The binder here, an antibody Fv, covers a stretch of beta strands and neighboring loops on Protein yippee-like, a surface where charged and polar side chains mix with hydrophobic ones. All structures and outcomes are computed rather than measured, so read every effect on binding as a prediction.

Target: MDPPATYRCRNCQTPIAYRDELLSKSYMVVVDPFGIQAKTGQAFLFSDARNIVFGQKQETNLITGVYTIASIFCSNCGEELGWKYLQASEARQKFKEGKFILELSKISKHF

Starting design: VH: EVQLQESGPSLVKPSQTLSLTCSVTGVSITSYVWNWIRKFPGNKFEYMGYIAKNGGTQYNPSLKSRISFTRDTSKNQFYLKLNSVTTEDTATYYCAIESMDIWGAGTTVTVSS VL: DVVMTQSPVSLPVSLGDQASISCRSSQSLVTLLGNNKLHWFLQKPGQSPKLLIYKASNRFSGVPDRFSGSGSGTDFTFKISRVEAEDLGVYFCFQNYSHPKTFGGGTKLEIK

Predicted complex (target, then binder):
């Protein structure tokens, strides 16, 4: 039986998401609250994730609108990996609700 | 109340293996990630690596051929081994909890003939 | 490895002065959500390091409000608004964004 294709925590190799759960490789531009950092969206959108712990809910302003999110952390090593979209204010963005962002710098391919 | 205490030899000869113990009270070591850090003479810190909740390890690449971490969950202790030491390994060695807000007191190890 | 460059190496002050310490990283330490994985520690003589500031700007529990941190990405600043005798020691920035985690070279805060 072939091992499943996964994206894993870069620090500890804990599997976080399957390859077939990848929904989008779209770049995300994140504006930090002080407006001093512009960063291409080096993150992938996934339909599901596991072996994670949620942070507190927070409202955040992203380039695409206002969202309620929760940060996600590797359950094994505590590394911050990305976030889950809980609510999207913009109607055009509601498809993200319930979906997961994993920052590319925080994961590695295992396939 | 979480407490950490390093223990081990204060003097090790070159080419030998340095072995240190971190004893933990107040929490189970399987519930956190645990760090090893050392401070050289001259106030230079080096992060050495960690042992994760599942027992997996991550080492600073500068050390990875010489270093290993293990643990004994029944004793609530985790361990550092550093092989083939030289005088450049003379340092104060610390263990610290995941968030690094709680450290042990440190143990000074001198590598000398 | 992420290189953390602190300046100055030594910072002589009079009690009551403001102190300012710079830390620059060779790579950005900010997550896409704006979390800066940059922290400040103080080590007083004969003591273990103590966490003062986490995530660039958050004071750790019990840390007086005369201590503050600021900055984002690659440039960070630590300040003491009015130096007291108990503040003397060596200050270190530390990053846990990228493995291996790395420390700055330290800044010794000293009288005069």
């Amino acid at each position: 039986m072939d091992p499943p294709a996964t994206y894993r925590c870069r620090n500890c190799q804990t599997p976080i998401a399957y390859r077939d759960e990848l929904l989008s490789k779209s770049y995300m531009v994140v504006v930090d609250p002080f407006g001093i950092q512009a960063k291409t969206g080096q993150a992938f959108l996934f339909s599901d994730a596991r072996n994670i712990v949620f942070g507190q809910k927070q409202e955040t302003n992203l380039i695409t609108g206002v969202y309620t999110i929760a940060s996600i952390f590797c359950s094994n090593c505590g590394e911050e990996l990305g976030w889950k979209y809980l609510q999207a204010s913009e109607a055009r963005q509601k498809f993200k609700e319930g979906k997961f962002i994993l920052e590319l710098s925080k994961i590695s391919k295992h396939f | 109340e979480v407490q950490l205490q390093e223990s081990g030899p204060s003097l090790v000869k070159p080419s030998q293996t340095l072995s240190l113990t971190c004893s933990v009270t107040g929490v189970s070591i399987t519930s956190y990630v645990w760090n090893w850090i050392r401070k050289f003479p001259g106030n230079k810190f080096e992060y050495m690596g960690y042992i994760a909740k599942n027992g997996g390890t991550q080492y600073n690449p500068s050390l990875k051929s010489r270093i290993s971490f293990t643990r004994d969950t029944s004793k609530n202790q985790f361990y550092l081994k550093l092989n083939s030491v030289t005088t450049e390994d003379t340092a104060t060695y610390y263990c610290a909890i995941e968030s690094m807000d709680i450290w042990g007191a440190g143990t000074t190890v001198t590598v000398s003939s | 490895d992420v290189v953390m460059t602190q300046s100055p190496v030594s910072l002589p002050v009079s009690l009551g002065d403001q102190a300012s310490i710079s830390c620059r990283s060779s790579q950005s330490l900010v997550t896409l959500l704006g979390n800066n994985k940059l922290h400040w520690f103080l080590q007083k003589p004969g003591q273990s390091p103590k966490l003062l500031i986490y995530k660039a700007s958050n004071r750790f529990s019990g840390v007086p409000d005369r201590f503050s941190g600021s900055g984002s990405g690659t440039d960070f600043t630590f300040k003491i608004s009015r130096v007291e005798a108990e503040d003397l020691g060596v200050y270190f920035c530390f990053q846990n964004y990228s493995h291996p985690k790395t420390f700055g070279g330290g800044t010794k805060l000293e009288i005069k």

Binder residues are marked HC (heavy chain) or LC (light chain) and numbered sequentially along each chain; unmarked residues belong to the target. Each candidate is built on and compared with the parent sequence, the best design so far.

Problem: What's the call on HC K53R with LC L33A and LC H99N: keep, cut or indifferent?

Solution: Keep; predicted binding improves, and all three enter the parent sequence. HC R53 retains lysine's hydrogen bond to the S75 backbone and adds bonds to the N76 backbone. The smaller LC A33 gives up I69 but stays against W83, and its backbone bonds to Q58. LC N99 turns a glancing contact with N11 into a hydrogen bond. No single change can claim the gain.

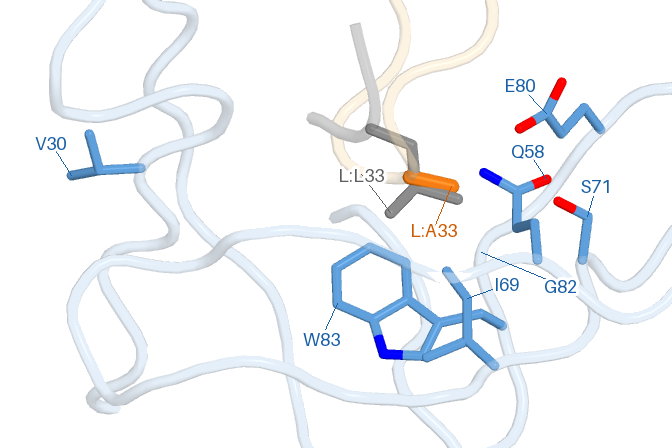
LC L33A near target Q58, I69 and W83, with the old side chain gray, the new one orange and target residues blue. These views use one predicted model apiece and draw its polar contacts as dashes; the text goes by what most predictions agree on, which may be fewer bonds.

Problem: Should LC V30I, L32P and N35L go into the affinity-maturation round?

Solution: No; they are predicted to undermine binding badly, leaving no reliable pose. All three sit in CDR-L1. In the parent, LC V30 rests on K39, LC L32 nestles among V29, K39, G41, W83 and E103, and LC N35 hydrogen-bonds to S71 and E80. Proline may distort the loop, and leucine cannot make asparagine's side-chain bonds.

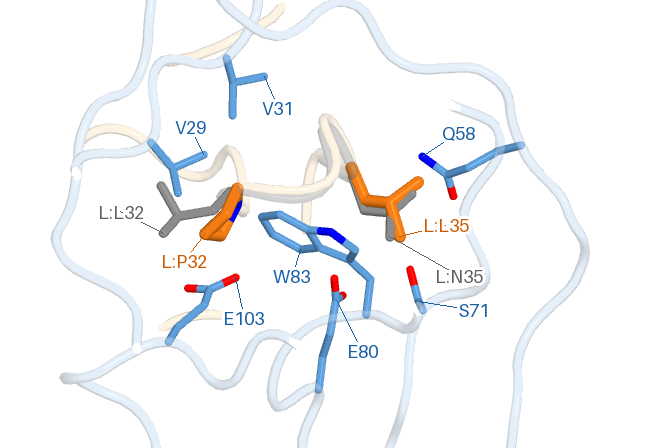
LC L32P and N35L laid onto the parent's pose, near target S71, E80, W83 and E103.

Problem: Would HC A52Q with LC G34L and N35Y bind better or worse than the parent sequence?

Solution: Far worse, by prediction, with no dependable placement. HC A52 lies against N76 and C77, where glutamine may not fit. LC G34 has no lasting contact but could help the loop turn, and tyrosine is a bulky replacement for LC N35 beside S71 and E80.

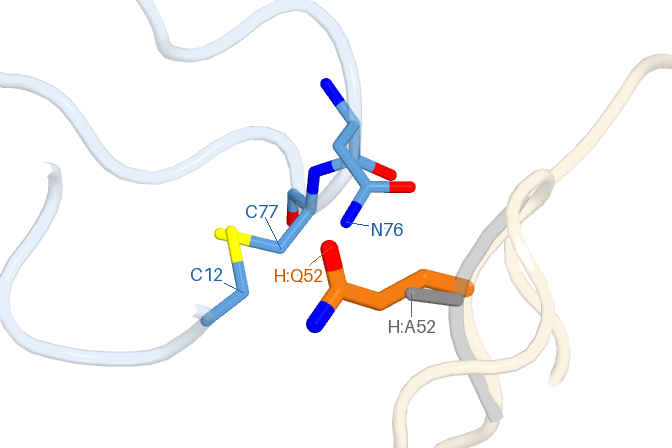
HC A52Q laid onto the parent's pose, near target C12, N76 and C77.

Problem: Where does the LC A33L and Y97L candidate stand relative to the parent sequence?

Solution: Far behind in predicted binding, and its pose is uncertain. LC Y97, in CDR-L3, bonds to K39 and, through its backbone, to K106; leucine has no polar group for these lysines. LC L33 was accommodated in the starting design, so it seems unlikely to explain everything.

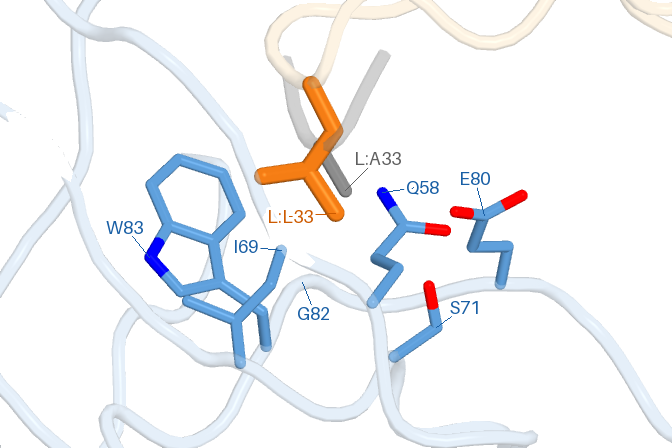
LC A33L near target Q58, I69 and W83.

Problem: How do HC R53S, HC E98A and LC A33G alter the interaction?

Solution: The modeled interaction is greatly diminished, and the binder finds no convincing position. Serine probably lacks the reach of HC R53 along S75 and N76, while glycine removes the methyl group LC A33 offers W83. HC E98 only grazes G78 in the parent.

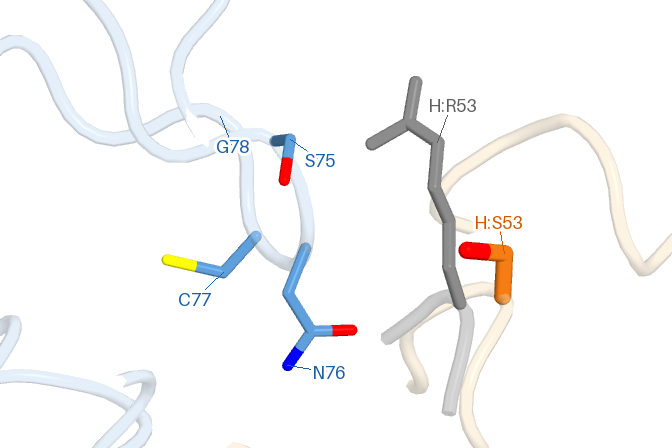
HC R53S laid onto the parent's pose, near target S75, N76 and C77.

Problem: Keep, cut or indifferent on LC V30L with Y97E?

Solution: Keep; computed binding improves, and both join the parent sequence. LC L30 rests on K39 as valine did. LC E97 trades tyrosine's hydrogen bonds for a salt bridge with K106, which plausibly outweighs the like charge of nearby E103. CDR-L1 also picks up contacts with M28, Q58 and T60. The two contributions cannot be separated.

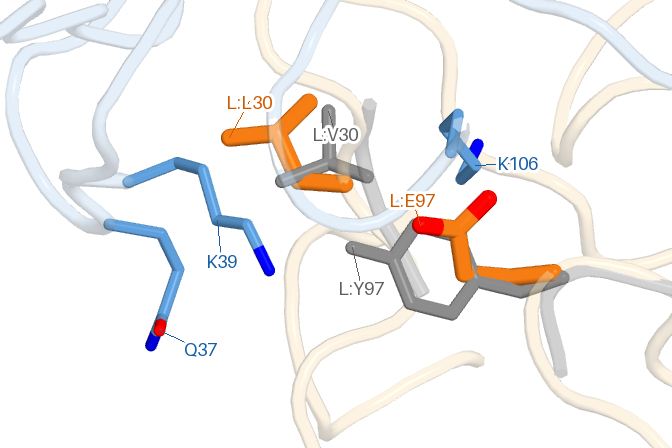
LC Y97E and V30L near target Q37, K39 and K106.

Problem: Do HC Q58N, LC N35R and LC E97Y belong in the maturation round?

Solution: No; they are expected to weaken binding sharply, and no trustworthy pose emerges. Tyrosine cannot form the salt bridge LC E97 makes with K106, and arginine is much longer than LC N35, which bonds to target Q58, S71 and E80. HC Q58 merely brushes N11 in the parent.

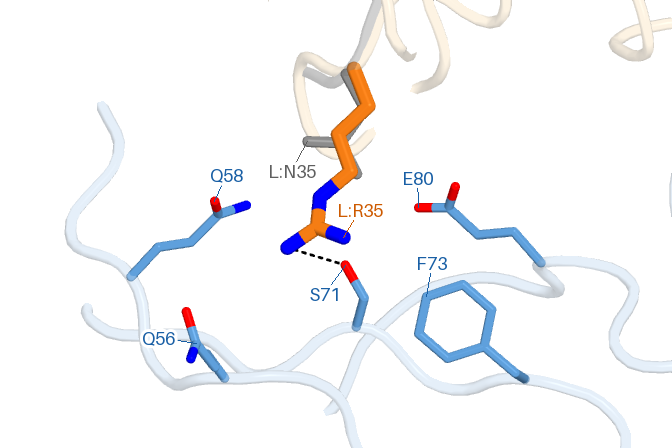
LC N35R near target Q58, S71 and E80.

Problem: Would LC N35R and E97Y on their own bind better or worse than the parent?

Solution: Far worse, the prediction says. LC R35 keeps the bonds to Q58 and S71 and forms a salt bridge with E80. But LC Y97 swaps the K106 salt bridge for a hydrogen bond to K39, and CDR-L1 loses M28 and T60. One new charge pair apparently does not cover these losses.

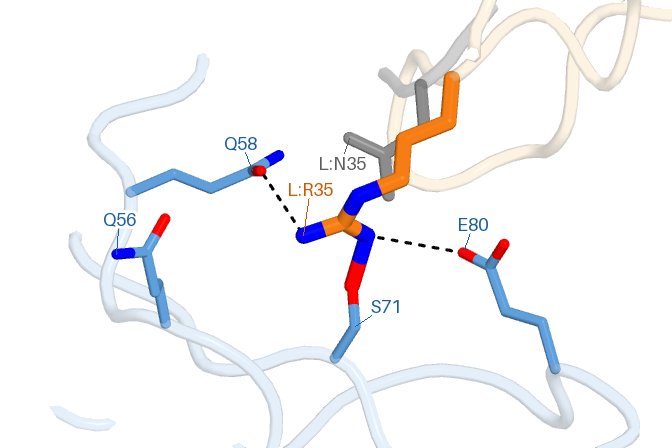
LC N35R near target Q56, Q58, S71 and E80.

Problem: Where does HC Y32R with LC N35R and E97Y stand against the parent?

Solution: Far behind in modeled binding. HC position 32 makes no stable contact with either side chain. LC R35 again pairs with E80, but LC T31 loses its hold on that glutamate, and LC Y97 reaches K106 only through a backbone bond.

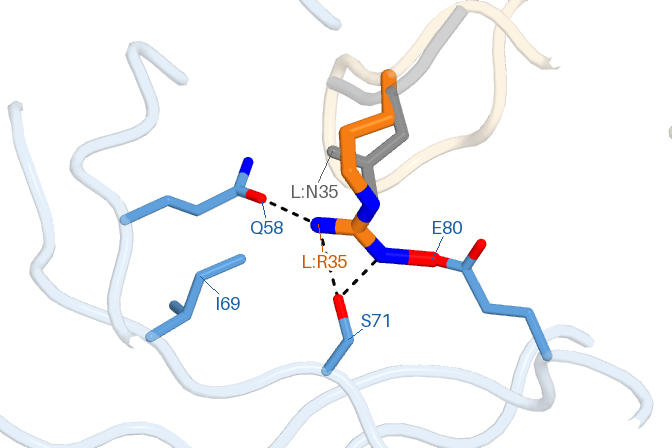
LC N35R near target Q58, I69, S71 and E80.

Problem: What do LC L32M and A33L do to the interaction?

Solution: They diminish it in the prediction. LC M32 keeps most of leucine's neighbors but loses T40. LC L33 gains packing against I69 and S71 while losing the backbone bonds to Q58 and T60, and LC T31 lets go of E80. The added bulk may nudge the loop away from its polar partners.

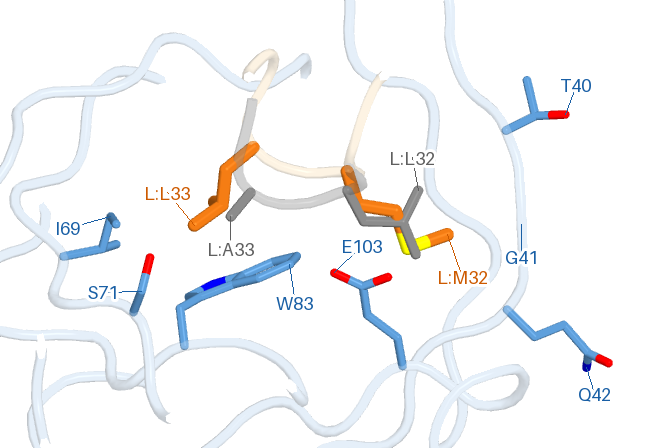
LC L32M and A33L near target T40, I69, W83 and E103.

Problem: What's the call on HC E98Q with LC N35R?

Solution: Cut; predicted binding worsens. HC position 98 skims G78 either way. LC R35 bonds to Q58 and S71, but it and LC T31 both lose E80. The drop is smaller than when LC E97Y accompanies this arginine, hinting that LC E97 matters.

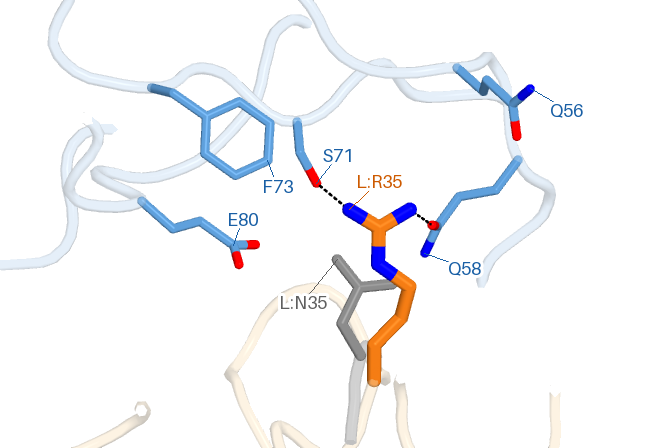
LC N35R near target Q58, S71, F73 and E80.

Problem: Should HC S99N, LC N35R and LC E97Y go forward for maturation?

Solution: No; computed binding falls steeply, without a credible pose. HC S99 has no persistent target contact, so contacts say little about that change. The LC pair, which disturbs the E80 region and removes the K106 salt bridge, already fares poorly by itself.

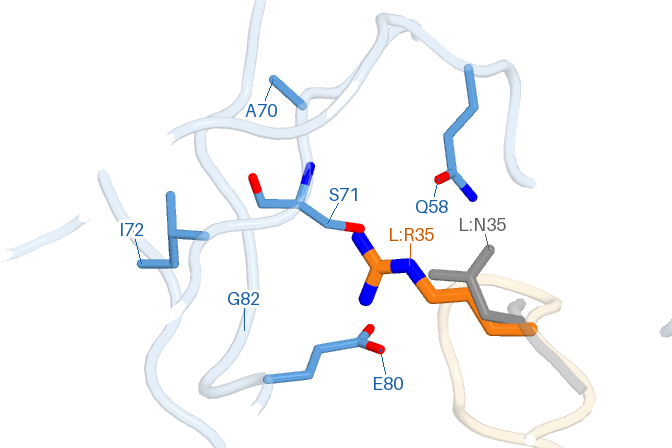
LC N35R laid onto the parent's pose, near target Q58, S71 and E80.

Problem: Would LC S28E with A33R bind better or worse than the parent?

Solution: Far worse in the model, which cannot place the binder with confidence. LC S28 only skirts K39. LC A33 sits against W83 with its backbone bonded to Q58 and T60, an arrangement a long, charged arginine could well disrupt.

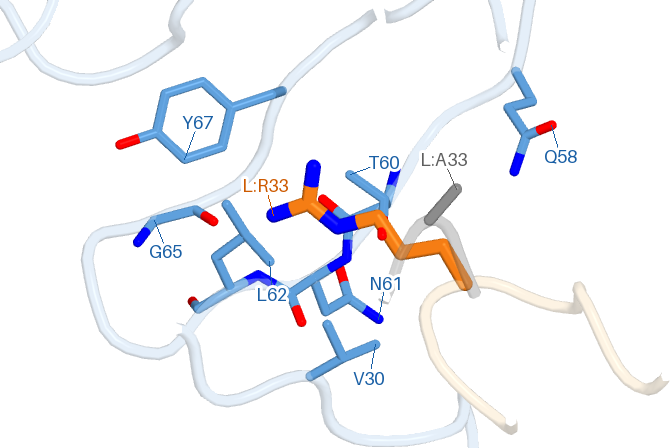
LC A33R laid onto the parent's pose, near target Q58, T60 and L62.

Problem: Where does LC L32H with K37T stand relative to the parent?

Solution: Far behind in expected binding, with no settled pose. Histidine puts a polar ring where LC L32 packs between K39, W83 and E103, and threonine cannot keep the salt bridge from LC K37 to E80. Either could be responsible.

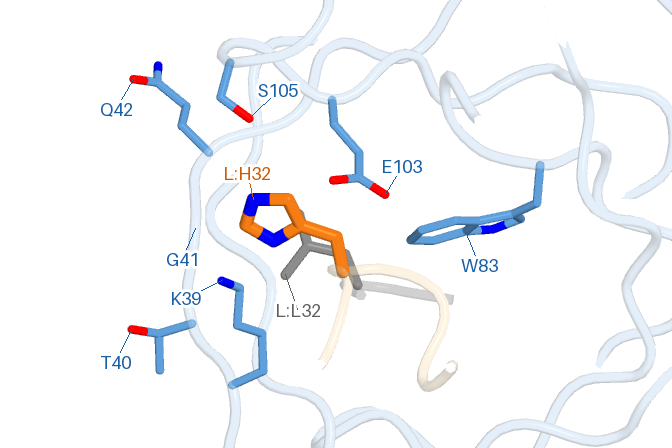
LC L32H laid onto the parent's pose, near target K39, W83 and E103.

Problem: How do HC T57A and LC N99H affect the interaction?

Solution: The predicted interaction is enhanced, and both enter the parent sequence. LC H99, the original residue, now packs against N11 and bonds to both N11 and E79, where asparagine bonded only to N11. CDR-L1 gains P33 and V29 but loses M28 and T60, and LC E97 comes near the like charge of E79. HC position 57 has no steady contact before or after, making histidine the likelier contributor, though it is not isolated.

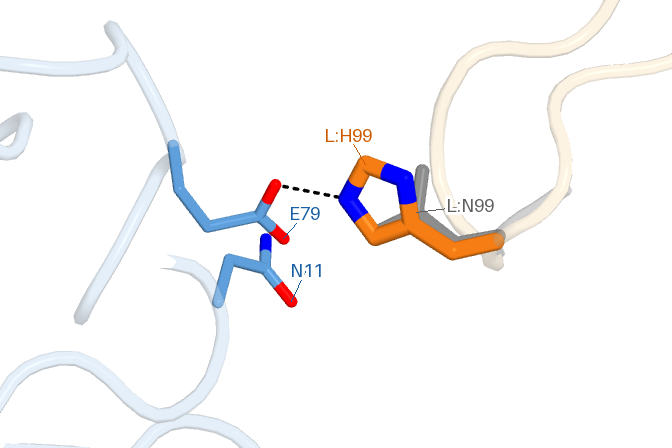
LC N99H near target N11 and E79.

Problem: Keep, cut or indifferent on HC R53A with LC L32M?

Solution: Cut; modeled binding worsens greatly. HC A53 retains its backbone bonds to N76 but loses arginine's bond to S75 and its packing on N76. LC M32 exchanges V29 and T40 for M28 and A43, and LC L30 leaves P33. Both losing the arginine and reshuffling CDR-L1 may contribute.

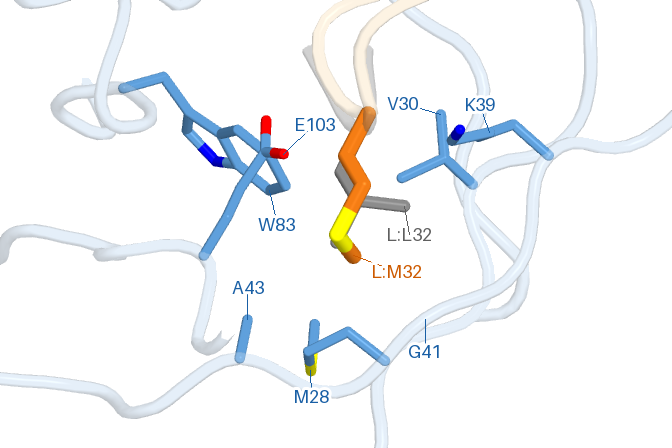
LC L32M near target M28, K39, A43 and W83.

The best design overall carries HC K53R and T57A with LC V30L, L33A and Y97E. It is predicted to bind far better than the start, with a confidently modeled interface.

Final design: VH: EVQLQESGPSLVKPSQTLSLTCSVTGVSITSYVWNWIRKFPGNKFEYMGYIARNGGAQYNPSLKSRISFTRDTSKNQFYLKLNSVTTEDTATYYCAIESMDIWGAGTTVTVSS VL: DVVMTQSPVSLPVSLGDQASISCRSSQSLLTLAGNNKLHWFLQKPGQSPKLLIYKASNRFSGVPDRFSGSGSGTDFTFKISRVEAEDLGVYFCFQNESHPKTFGGGTKLEIK

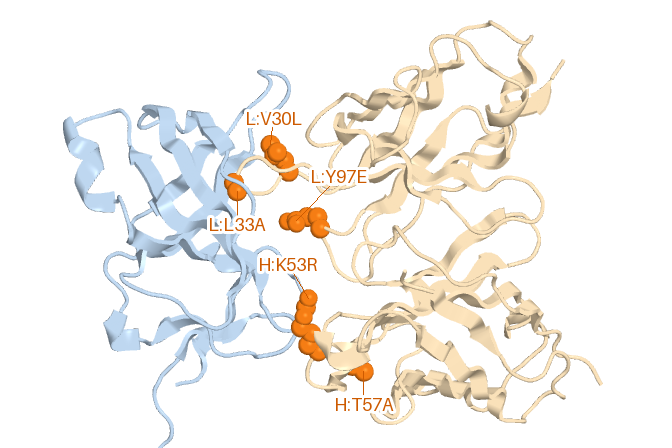
The whole final complex, with the target pale blue, the binder pale orange and side chains that differ from the start as orange spheres.

The predictions favor CDR-L1 as the center of the interface: leucine at LC 32 between K39, W83 and E103, leucine at LC 30 against P33 and K39, and a small alanine at LC 33 beside W83. Target E80 suits a polar set of LC T31, N35 and K37. In CDR-L3, the favored residues are glutamate at LC 97 for K106 and histidine at LC 99 for N11 and E79. The S75 to C77 loop is held by a long, basic HC R53, with HC N54 bonding to N76 and HC V33, Y50 and A52 packing on C77.

The predictions argue against replacing LC L32, adding bulk at LC 33, LC 35 or HC 52, shortening HC 53 and removing the charge at LC 97. Because every candidate combines changes, these preferences are firmer for the combinations than for any one position.